Engineer: The target is a HEAT repeat-containing protein from Hyphomicrobiales: MRAVAAETIGKIGQVSVRTALTVALNDSYWQVRQKALQSLGKLRFRGAVAAIIPFLDDELPSLRKDAAAALGEIADPSARDVLVARARDDDPDVRKTVSWALQQIAAR

The starting binder is an antibody Fv: VH: EVQLVQSGAEVKKPGSSVKVSCKASGYSFWHVKIHWVRQAPGQGLEWIGEIIPYAGGANYNQKFKDRATLTVDKSTSTAYMELSSLRSEDTAVYYCARLDNLLLPDTDESIWGQGTLVTVSS VL: DIQMTQSPSSVSASVGDRVTITCKASQGINDDLAWYQQKPGKSPKLLIYAAVILGSGVPSRFSDSGSGTDFTLTISSLQPEDFATYFCQQQYSSPTTFGGGTKVEIK

Structure prediction before any mutation:
């Protein structure tokens, strides 16, 4: 009984973390949004892909880069076409990250 | 209330095409994937593909890649699935659905359209 | 693609019985599993997502156990309204895939 309760708490905790990070994508401070993108990528949370994609159009190159990195870490094929559309981004770090992300999606 | 409302049943001849609509309401259509799934009579669920309304990008089951087309109309919050070159084995109920359980309050539950029966007969 | 192998394909049981349905993924899916109930002529209804969280309005007699590749849906005390077909779904990677279904019949 205690082992099942502990397992359940762990699963609910993972869901709560995913929720909090997804909400943080709408934070007013860009640094919070940046860390949320990075964390969702590290978690490889496929459910966040649709919420991450608009950051490929963000005015800040650092957010565009981190969105591309998160999409590459998640490697969901649904992001392929939007990443291709950013292959000629004005920022060289964004271009490099988009290329890397496309390679990650292709390897899956 | 979150709803996905689909177009009505259709009877089609082999070789023709069908386009099923799925109107979304009660949530932000822009950032939530819409999946298309079919169920032939007495059969299990078969995934056709997914589309992200923001980007219009679609991802298809390889089986349907050459015949299925998923689109969206953002102004009406409506998704469409078109299946061409219909055969009798395409007879099924076609569903649109939200299947990625995003953890915002309005997405803590998968939502399915009511289904659209497509019958292909000569 | 991640294959979902669901068993049994059908079960016949009495009201009050404990019913278990298993779902096995061909590779690890963490806890990214959902269970659906589908009654004849109706669209599927979510029972459980994230392998542990009950959908809205779902009775507590429904539960899931397992992680990674092996998952079990349990109905602790079968009720007449539980006659339905049950499906699992992995949400871990594209394409999303479903188990073959389990028909639960009430004796």
């Amino acid at each position: 009984m205690r082992a099942v309760a502990a397992e359940t708490i762990g699963k609910i905790g993972q869901v709560s973390v995913r929720t909090a990070l997804t909400v943080a994508l709408n934070d007013s401070y860009w640094q919070v949004r940046q860390k949320a993108l990075q964390s969702l990528g590290k978690l490889r949370f496929r459910g966040a892909v649709a919420a991450i994609i608009p950051f490929l159009d963000d005015e800040l190159p650092s957010l565009r880069k981190d969105a591309a990195a998160a999409l590459g870490e998640i490697a969901d094929p649904s992001a392929r076409d939007v990443l291709v559309a950013r292959a000629r981004d004005d920022d060289p770090d964004v271009r490099k990250t988009v290329s890397w992300a496309l390679q990650q999606i292709a390897a899956r | 209330e979150v709803q996905l409302v689909q177009s009505g049943a259709e009877v089609k001849k082999p070789g023709s095409s069908v386009k099923v609509s799925c109107k979304a309401s009660g949530y932000s259509f822009w950032h939530v994937k819409i999946h298309w799934v079919r169920q032939a009579p007495g059969q299990g669920l078969e995934w056709i593909g997914e589309i992200i309304p923001y980007a219009g990008g679609a991802n298809y089951n390889q089986k349907f890649k050459d015949r299925a087309t998923l689109t969206v109309d953002k102004s009406t919050s409506t998704a469409y699935m078109e299946l061409s070159s219909l055969r009798s084995e395409d007879t099924a109920v076609y569903y649109c659905a939200r299947l990625d359980n995003l953890l915002l309050p309005d997405t803590d539950e998968s939502i399915w359209g009511q289904g659209t029966l497509v019958t292909v007969s000569s | 693609d991640i294959q979902m192998t669901q068993s049994p394909s059908s079960v016949s049981a009495s009201v009050g019985d404990r019913v278990t349905i298993t779902c096995k993924a061909s590779q690890g899916i963490n806890d990214d599993l959902a269970w659906y109930q589908q009654k004849p002529g109706k669209s599927p209804k979510l029972l459980i997502y994230a392998a542990v969280i009950l959908g809205s309005g779902v009775p507590s007699r429904f539960s899931d156990s397992g992680s990674g590749t092996d998952f079990t849906l349990t109905i602790s005390s079968l009720q007449p309204e539980d006659f339905a077909t049950y499906f699992c779904q992995q949400q871990y990677s594209s394409p999303t895939t479903f188990g073959g279904g389990t028909k639960v019949e009430i004796k």

Where do they meet?

Analyst: On a mostly helical surface. The heavy chain covers target A50 to D57 and D76 to V82, the light chain reaches T8 to R18, and both approach the target's loop residue R46. Numbering is sequential along each chain, and residues without a chain label are the target's. All structures and binding effects here are computed rather than measured.

Engineer: The start is our baseline. The first trial changes heavy-chain I to L at position 52 and D to Y at 100. The isoleucine rests on A50, and the aspartate forms a salt bridge with R46. Is predicted binding gained or reduced?

Analyst: Greatly reduced, with no reliable binding arrangement. Altered packing, the lost charge or tyrosine's bulk could be responsible.

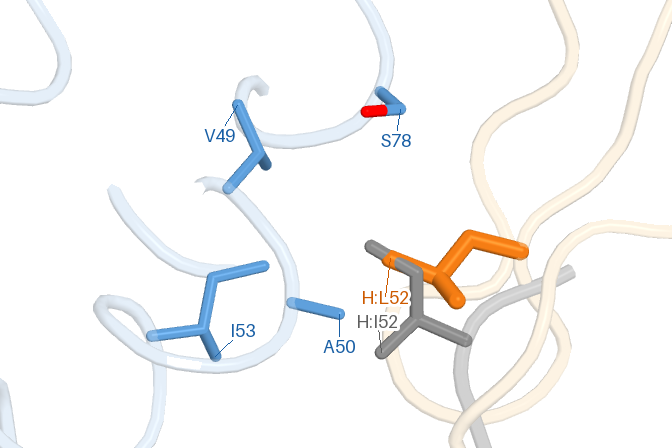
Heavy-chain I to L at 52 near A50, I53 and S78, with the old side chain gray, the new orange and target residues blue. Dashes in these pictures mark polar contacts in a single prediction; only those that persist from model to model count as bonds in the text.

Engineer: Take heavy-chain A to Y at 55 and light-chain S to R at 94, which contact V82 and P77 respectively. Is that predicted to strengthen or weaken binding?

Analyst: To weaken it. The new contacts are uncertain, but either larger side chain might crowd its site.

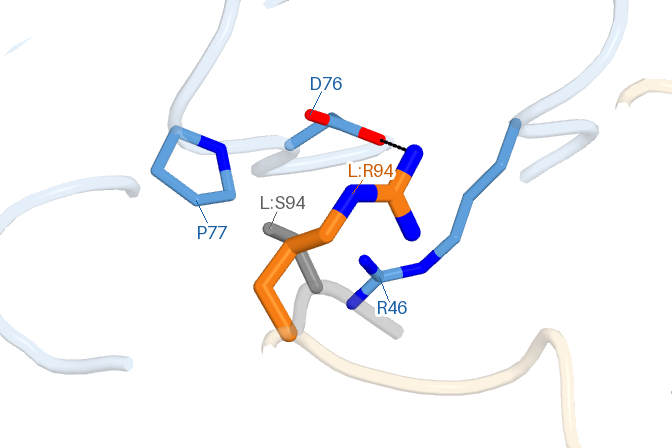
Light-chain S to R at 94, beside R46, D76 and P77.

Engineer: Next come heavy-chain V to W at 32, which grazes A50, and light-chain I to Y at 53, which lies against V15. Stronger binder, weaker binder or no change?

Analyst: A much weaker predicted binder, without a dependable pose. Perhaps one site lacks room for an aromatic ring.

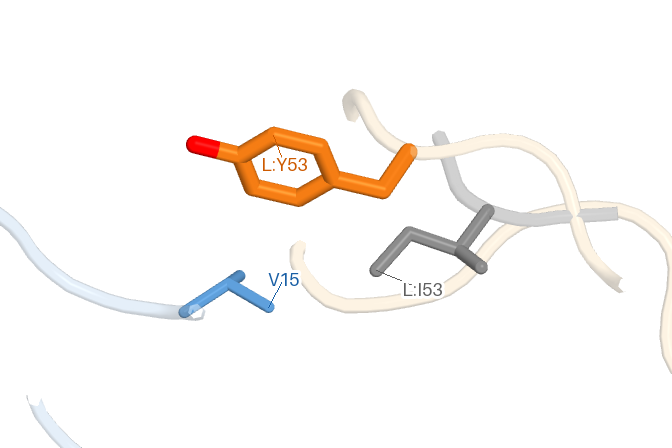
Light-chain I to Y at 53, beside V15.

Engineer: Heavy-chain H31 sits on P54, and its neighbour grazes A50. Does H to Y at 31, with heavy-chain V to M at 32, strengthen the hold?

Analyst: No, predicted binding stays roughly level. Both keep their partners, which may explain it. Heavy-chain L104 gains contact with T22, without evident benefit.

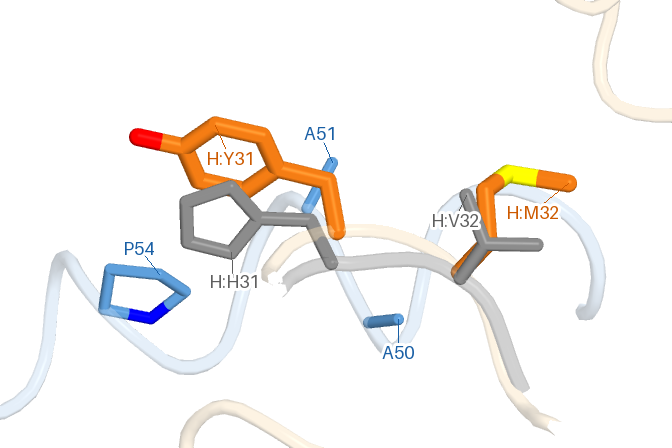
Heavy-chain H to Y at 31 and V to M at 32, near A50, A51 and P54.

Engineer: Now heavy-chain H to V at 31, over P54, joins light-chain Q to D at 91, which brushes R46. Does that disrupt association?

Analyst: No, predicted association improves, and this becomes the baseline. The valine skims A50, A51 and P54, while the aspartate makes a salt bridge and a backbone hydrogen bond with R46. Pairing opposite charges may help, but neither substitution is isolated.

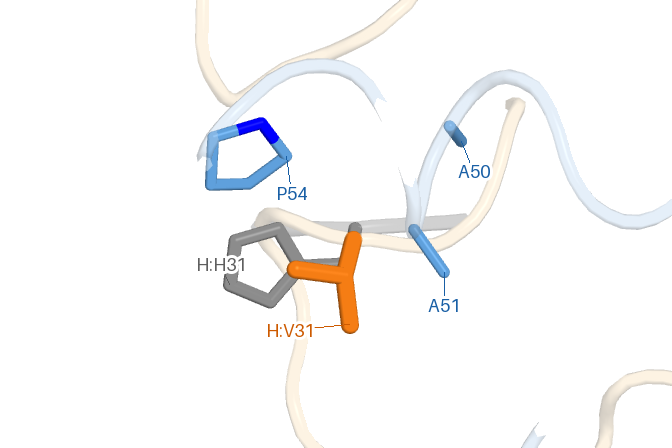
Heavy-chain H to V at 31, near A50, A51 and P54.

Engineer: From those contacts, take heavy-chain V to F at 31 and light-chain D to S at 91. Is binding gained or reduced?

Analyst: Neither, by prediction. Phenylalanine rests on P54, and serine keeps only the backbone bond to R46. The salt bridge may be dispensable, or the ring may compensate.

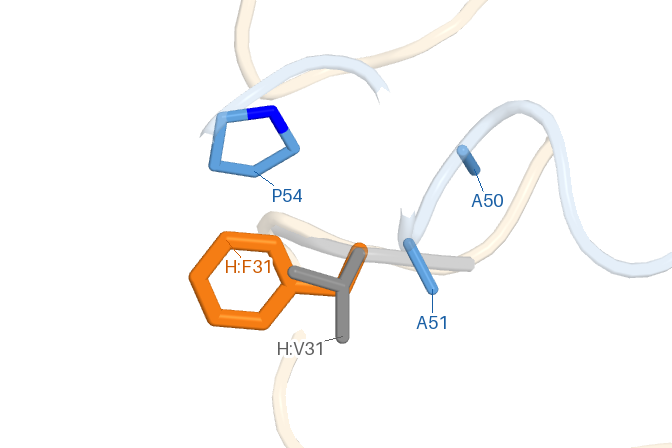
Heavy-chain V to F at 31, near A50, A51 and P54.

Engineer: Pair heavy-chain V to F at 31 with K to L at 33. That lysine sits near R46, pairs with D76 and hydrogen-bonds to S78. Is binding expected to strengthen or weaken?

Analyst: To weaken, with no trustworthy pose. Phenylalanine is tolerated in the previous trial, so losing the lysine's polar contacts is the likelier cause.

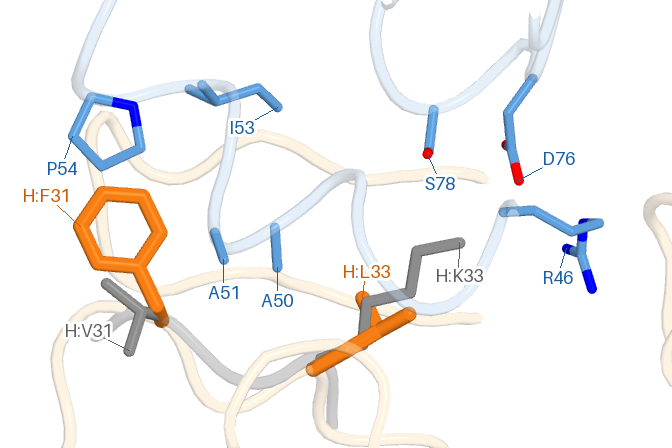
Heavy-chain V to F at 31 and K to L at 33, overlaid on the baseline pose near P54, D76 and S78.

Engineer: Consider heavy-chain V to I at 31, which skims A50, A51 and P54, and L to R at 102, which has no consistent partner in this baseline. Stronger, weaker or no change?

Analyst: No predicted change. Isoleucine meets A51, while arginine lies against V15 with a backbone hydrogen bond to T19. Light-chain G66 loses its backbone bond to K11, possibly offsetting those gains.

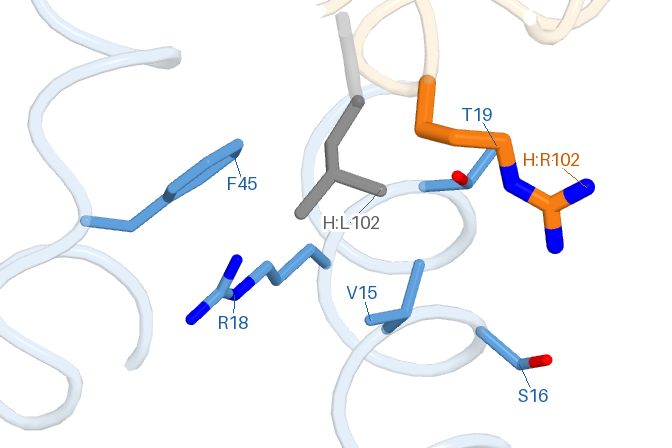
Heavy-chain L to R at 102, near V15, T19 and F45.

Engineer: Heavy-chain I52 nestles against A50, I53 and S78, and light-chain S93 brushes R46 and R108. Do I to T at 52 and S to E at 93 tighten the hold?

Analyst: No, predicted binding is far weaker and the pose uncertain. Smaller, polar threonine may fill the site poorly, though the glutamate could contribute.

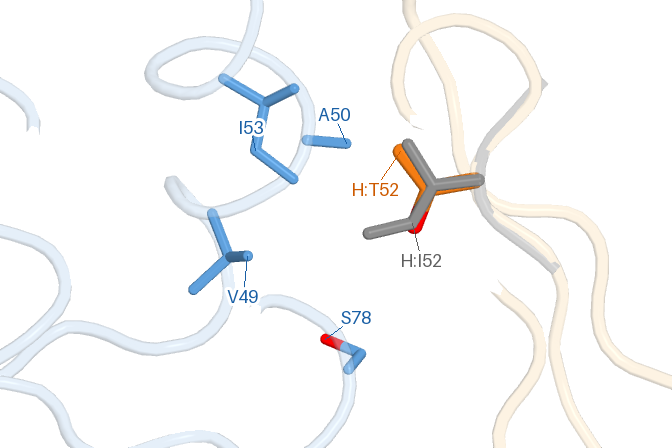
Heavy-chain I to T at 52, overlaid on the baseline pose near A50, I53 and S78.

Engineer: What about heavy-chain L to I at 102, currently unengaged, with light-chain D to T at 91, paired with R46? Is association disrupted?

Analyst: No, modelled association is about the same. Isoleucine grazes T19, and threonine retains the backbone bond to R46. Again the salt bridge looks optional.

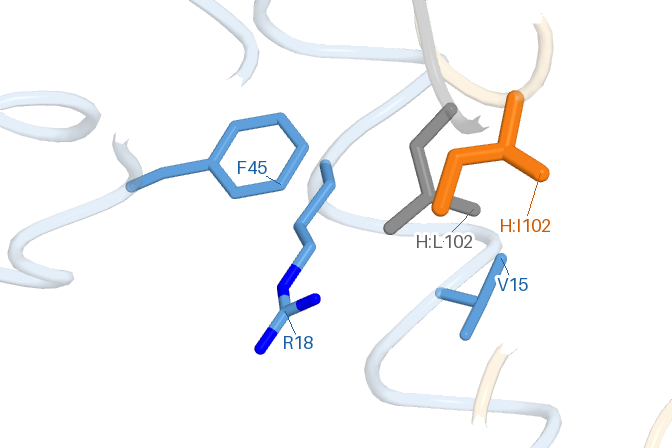
Heavy-chain L to I at 102, near V15, R18 and F45.

Engineer: Combine that heavy-chain L to I at 102 with I to L at 52, against A50, I53 and S78. Is predicted binding gained or reduced?

Analyst: Sharply reduced, leaving no reliable contacts. The substitution at 102 is tolerated in the previous trial, which points to 52. Leucine matches isoleucine in size, so branching probably matters there.

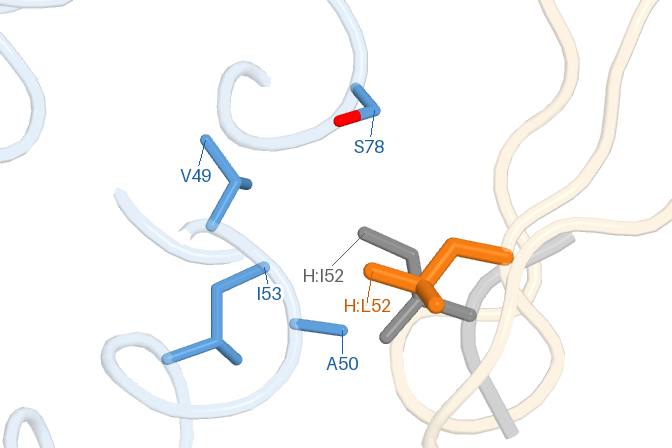
Heavy-chain I to L at 52, near V49, A50, I53 and S78.

Engineer: Next are heavy-chain K to D at 33, the partner of D76 and S78, and light-chain S to F at 94, against P77. Should binding strengthen or weaken?

Analyst: It is predicted to weaken greatly, with no settled pose. Aspartate would plausibly repel D76, and phenylalanine may crowd P77.

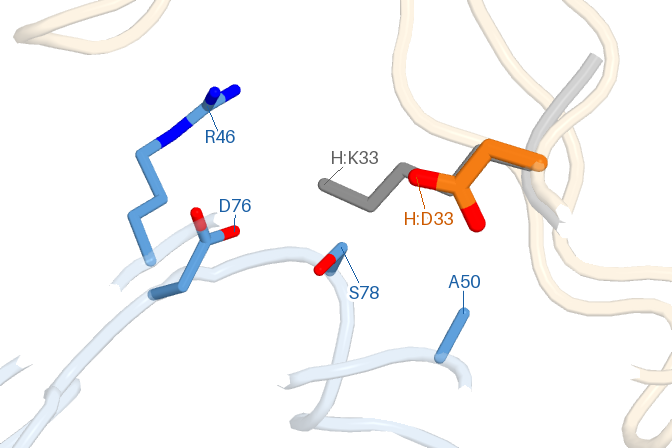
Heavy-chain K to D at 33, near R46, D76 and S78.

Engineer: Take heavy-chain V to I at 31, skimming A50, A51 and P54, and light-chain V to L at 52, brushing T8 and K11. Stronger, weaker or unchanged?

Analyst: Essentially unchanged in the prediction. Isoleucine meets A51, leucine finds no lasting partner, and light-chain D31 leaves K11. Small gains and losses may cancel.

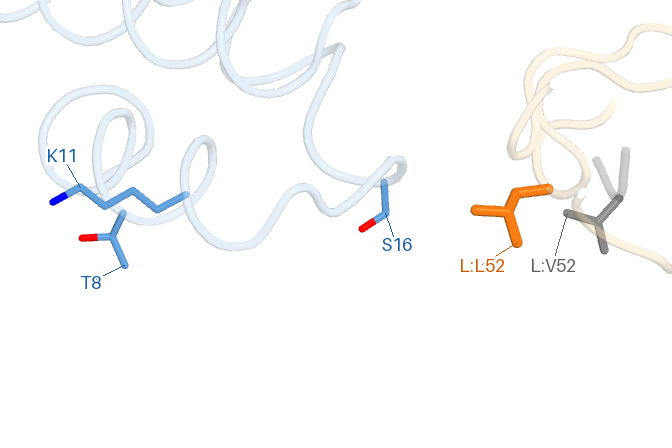
Light-chain V to L at 52, near T8, K11 and S16.

Engineer: Heavy-chain Y54 covers I53, P54 and D57 and hydrogen-bonds to D57. Does Y to I there, with heavy-chain V to D at the lightly engaged 31, strengthen the hold?

Analyst: No, predicted binding is much weaker, and the arrangement unclear. Isoleucine lacks both ring and hydroxyl, while aspartate may suit the nonpolar A50, A51 and P54 poorly.

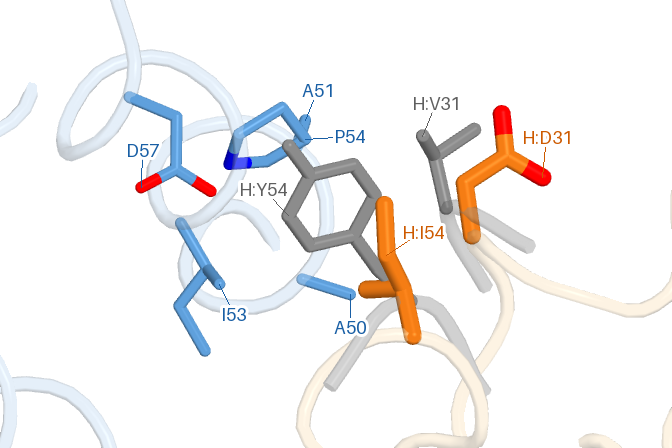
Heavy-chain Y to I at 54 and V to D at 31, near A51, I53, P54 and D57.

Engineer: Now heavy-chain N to S at 59, grazing P77 and S78, accompanies D to Y at 100, which in this baseline only brushes G47. Is association disrupted?

Analyst: Yes, severely in the prediction, with no dependable pose. Both trials with tyrosine at 100 fare badly, with or without a salt bridge to lose. Bulk is a suspect, though neither trial isolates it.

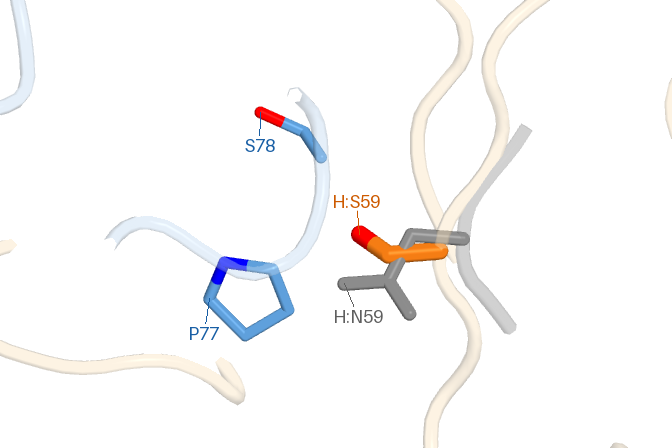
Heavy-chain N to S at 59, beside P77 and S78.

Engineer: Heavy-chain W to V at 30 and G to Y at 57 both replace residues without stable target contacts. Is binding gained or reduced?

Analyst: Gained, by prediction, and both enter the baseline. Valine grazes A50, and tyrosine lies across D81, V82 and A85. Heavy-chain V31 settles on A51, and light-chain S94 gains hydrogen bonds to R46 and D76, while light-chain D32 and G66 lose their bonds to R18 and K11. The ring's added coverage plausibly helps, but the credit cannot be separated.

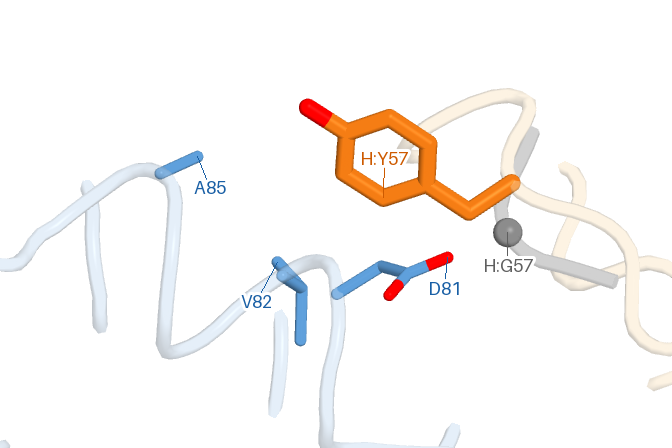
Heavy-chain G to Y at 57, beside D81, V82 and A85.

Engineer: Consider heavy-chain A to V at 55, brushing I53 and V82, with light-chain S to W at 93, brushing R46, D76, P77 and R108. Is that predicted to strengthen or weaken binding?

Analyst: To strengthen it, so both carry forward. Valine lightly contacts I53, V82 and R86, and tryptophan rests against R108. Heavy-chain L102 regains F45 and light-chain D32 regains R18, although light-chain S94 loses its hydrogen bonds to D76. Aromatic rings pack well against arginine, which may contribute.

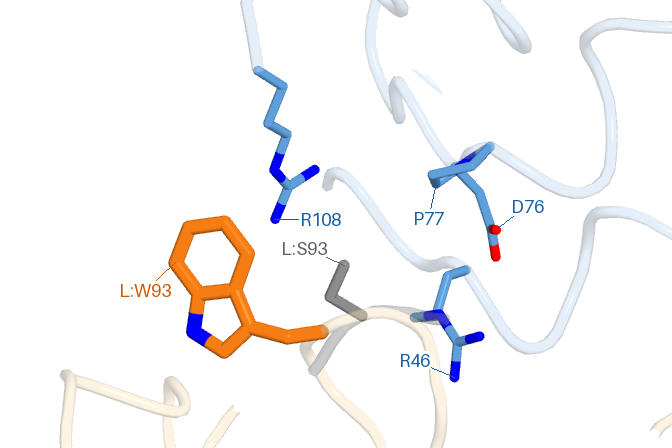
Light-chain S to W at 93, near R46, D76, P77 and R108.

Engineer: Heavy-chain V31 now rests on A51, and heavy-chain L102 on F45. Where do V to F at 31 and L to I at 102 fall: stronger, weaker or no change?

Analyst: A weaker predicted binder. Phenylalanine meets P54 and bonds backbone to backbone with A51, and heavy-chain D100 settles on G47, but isoleucine holds no steady contact. Both substitutions are tolerated on an earlier baseline lacking the F45 contact, so losing it may be the cost.

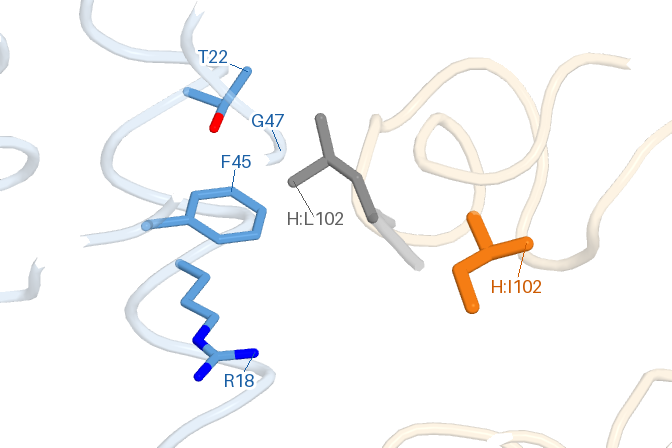
Heavy-chain L to I at 102, near R18, T22, F45 and G47.

Engineer: Which design ranks highest overall?

Analyst: The one with heavy-chain V30, V31, V55 and Y57 and light-chain D91 and W93. Its interface is confidently modelled, and its predicted binding is far better than the start's: VH: EVQLVQSGAEVKKPGSSVKVSCKASGYSFVVVKIHWVRQAPGQGLEWIGEIIPYVGYANYNQKFKDRATLTVDKSTSTAYMELSSLRSEDTAVYYCARLDNLLLPDTDESIWGQGTLVTVSS VL: DIQMTQSPSSVSASVGDRVTITCKASQGINDDLAWYQQKPGKSPKLLIYAAVILGSGVPSRFSDSGSGTDFTLTISSLQPEDFATYFCQQDYWSPTTFGGGTKVEIK

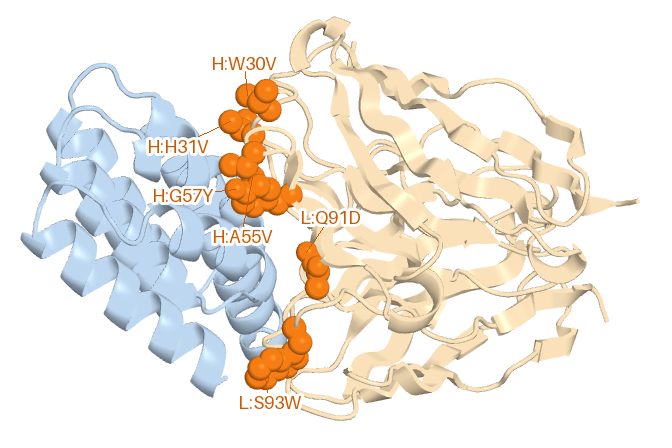
The whole final complex, with the target pale blue, the binder pale orange and side chains differing from the start as orange spheres.

Engineer: What does this target want from a binder?

Analyst: The predictions favor a heavy-chain core with isoleucine at 52 against A50, I53 and S78, lysine at 33 for D76, and tyrosine at 54 for P54 and D57. Around it, they favor aromatics at heavy-chain 57, over D81 and V82, and light-chain 93, against R108, plus heavy-chain leucine at 102 on F45. Light-chain 91 accepts several small polar residues that keep the backbone bond to R46, and modest nonpolar side chains suit heavy-chain 31 and 55.

Because substitutions come in pairs, individual roles remain inferences. Still, the predictions argue against reshaping that core, putting acids at heavy-chain 31 or 33, or placing very bulky residues at heavy-chain 32, 55 and 100 or light-chain 53 and 94.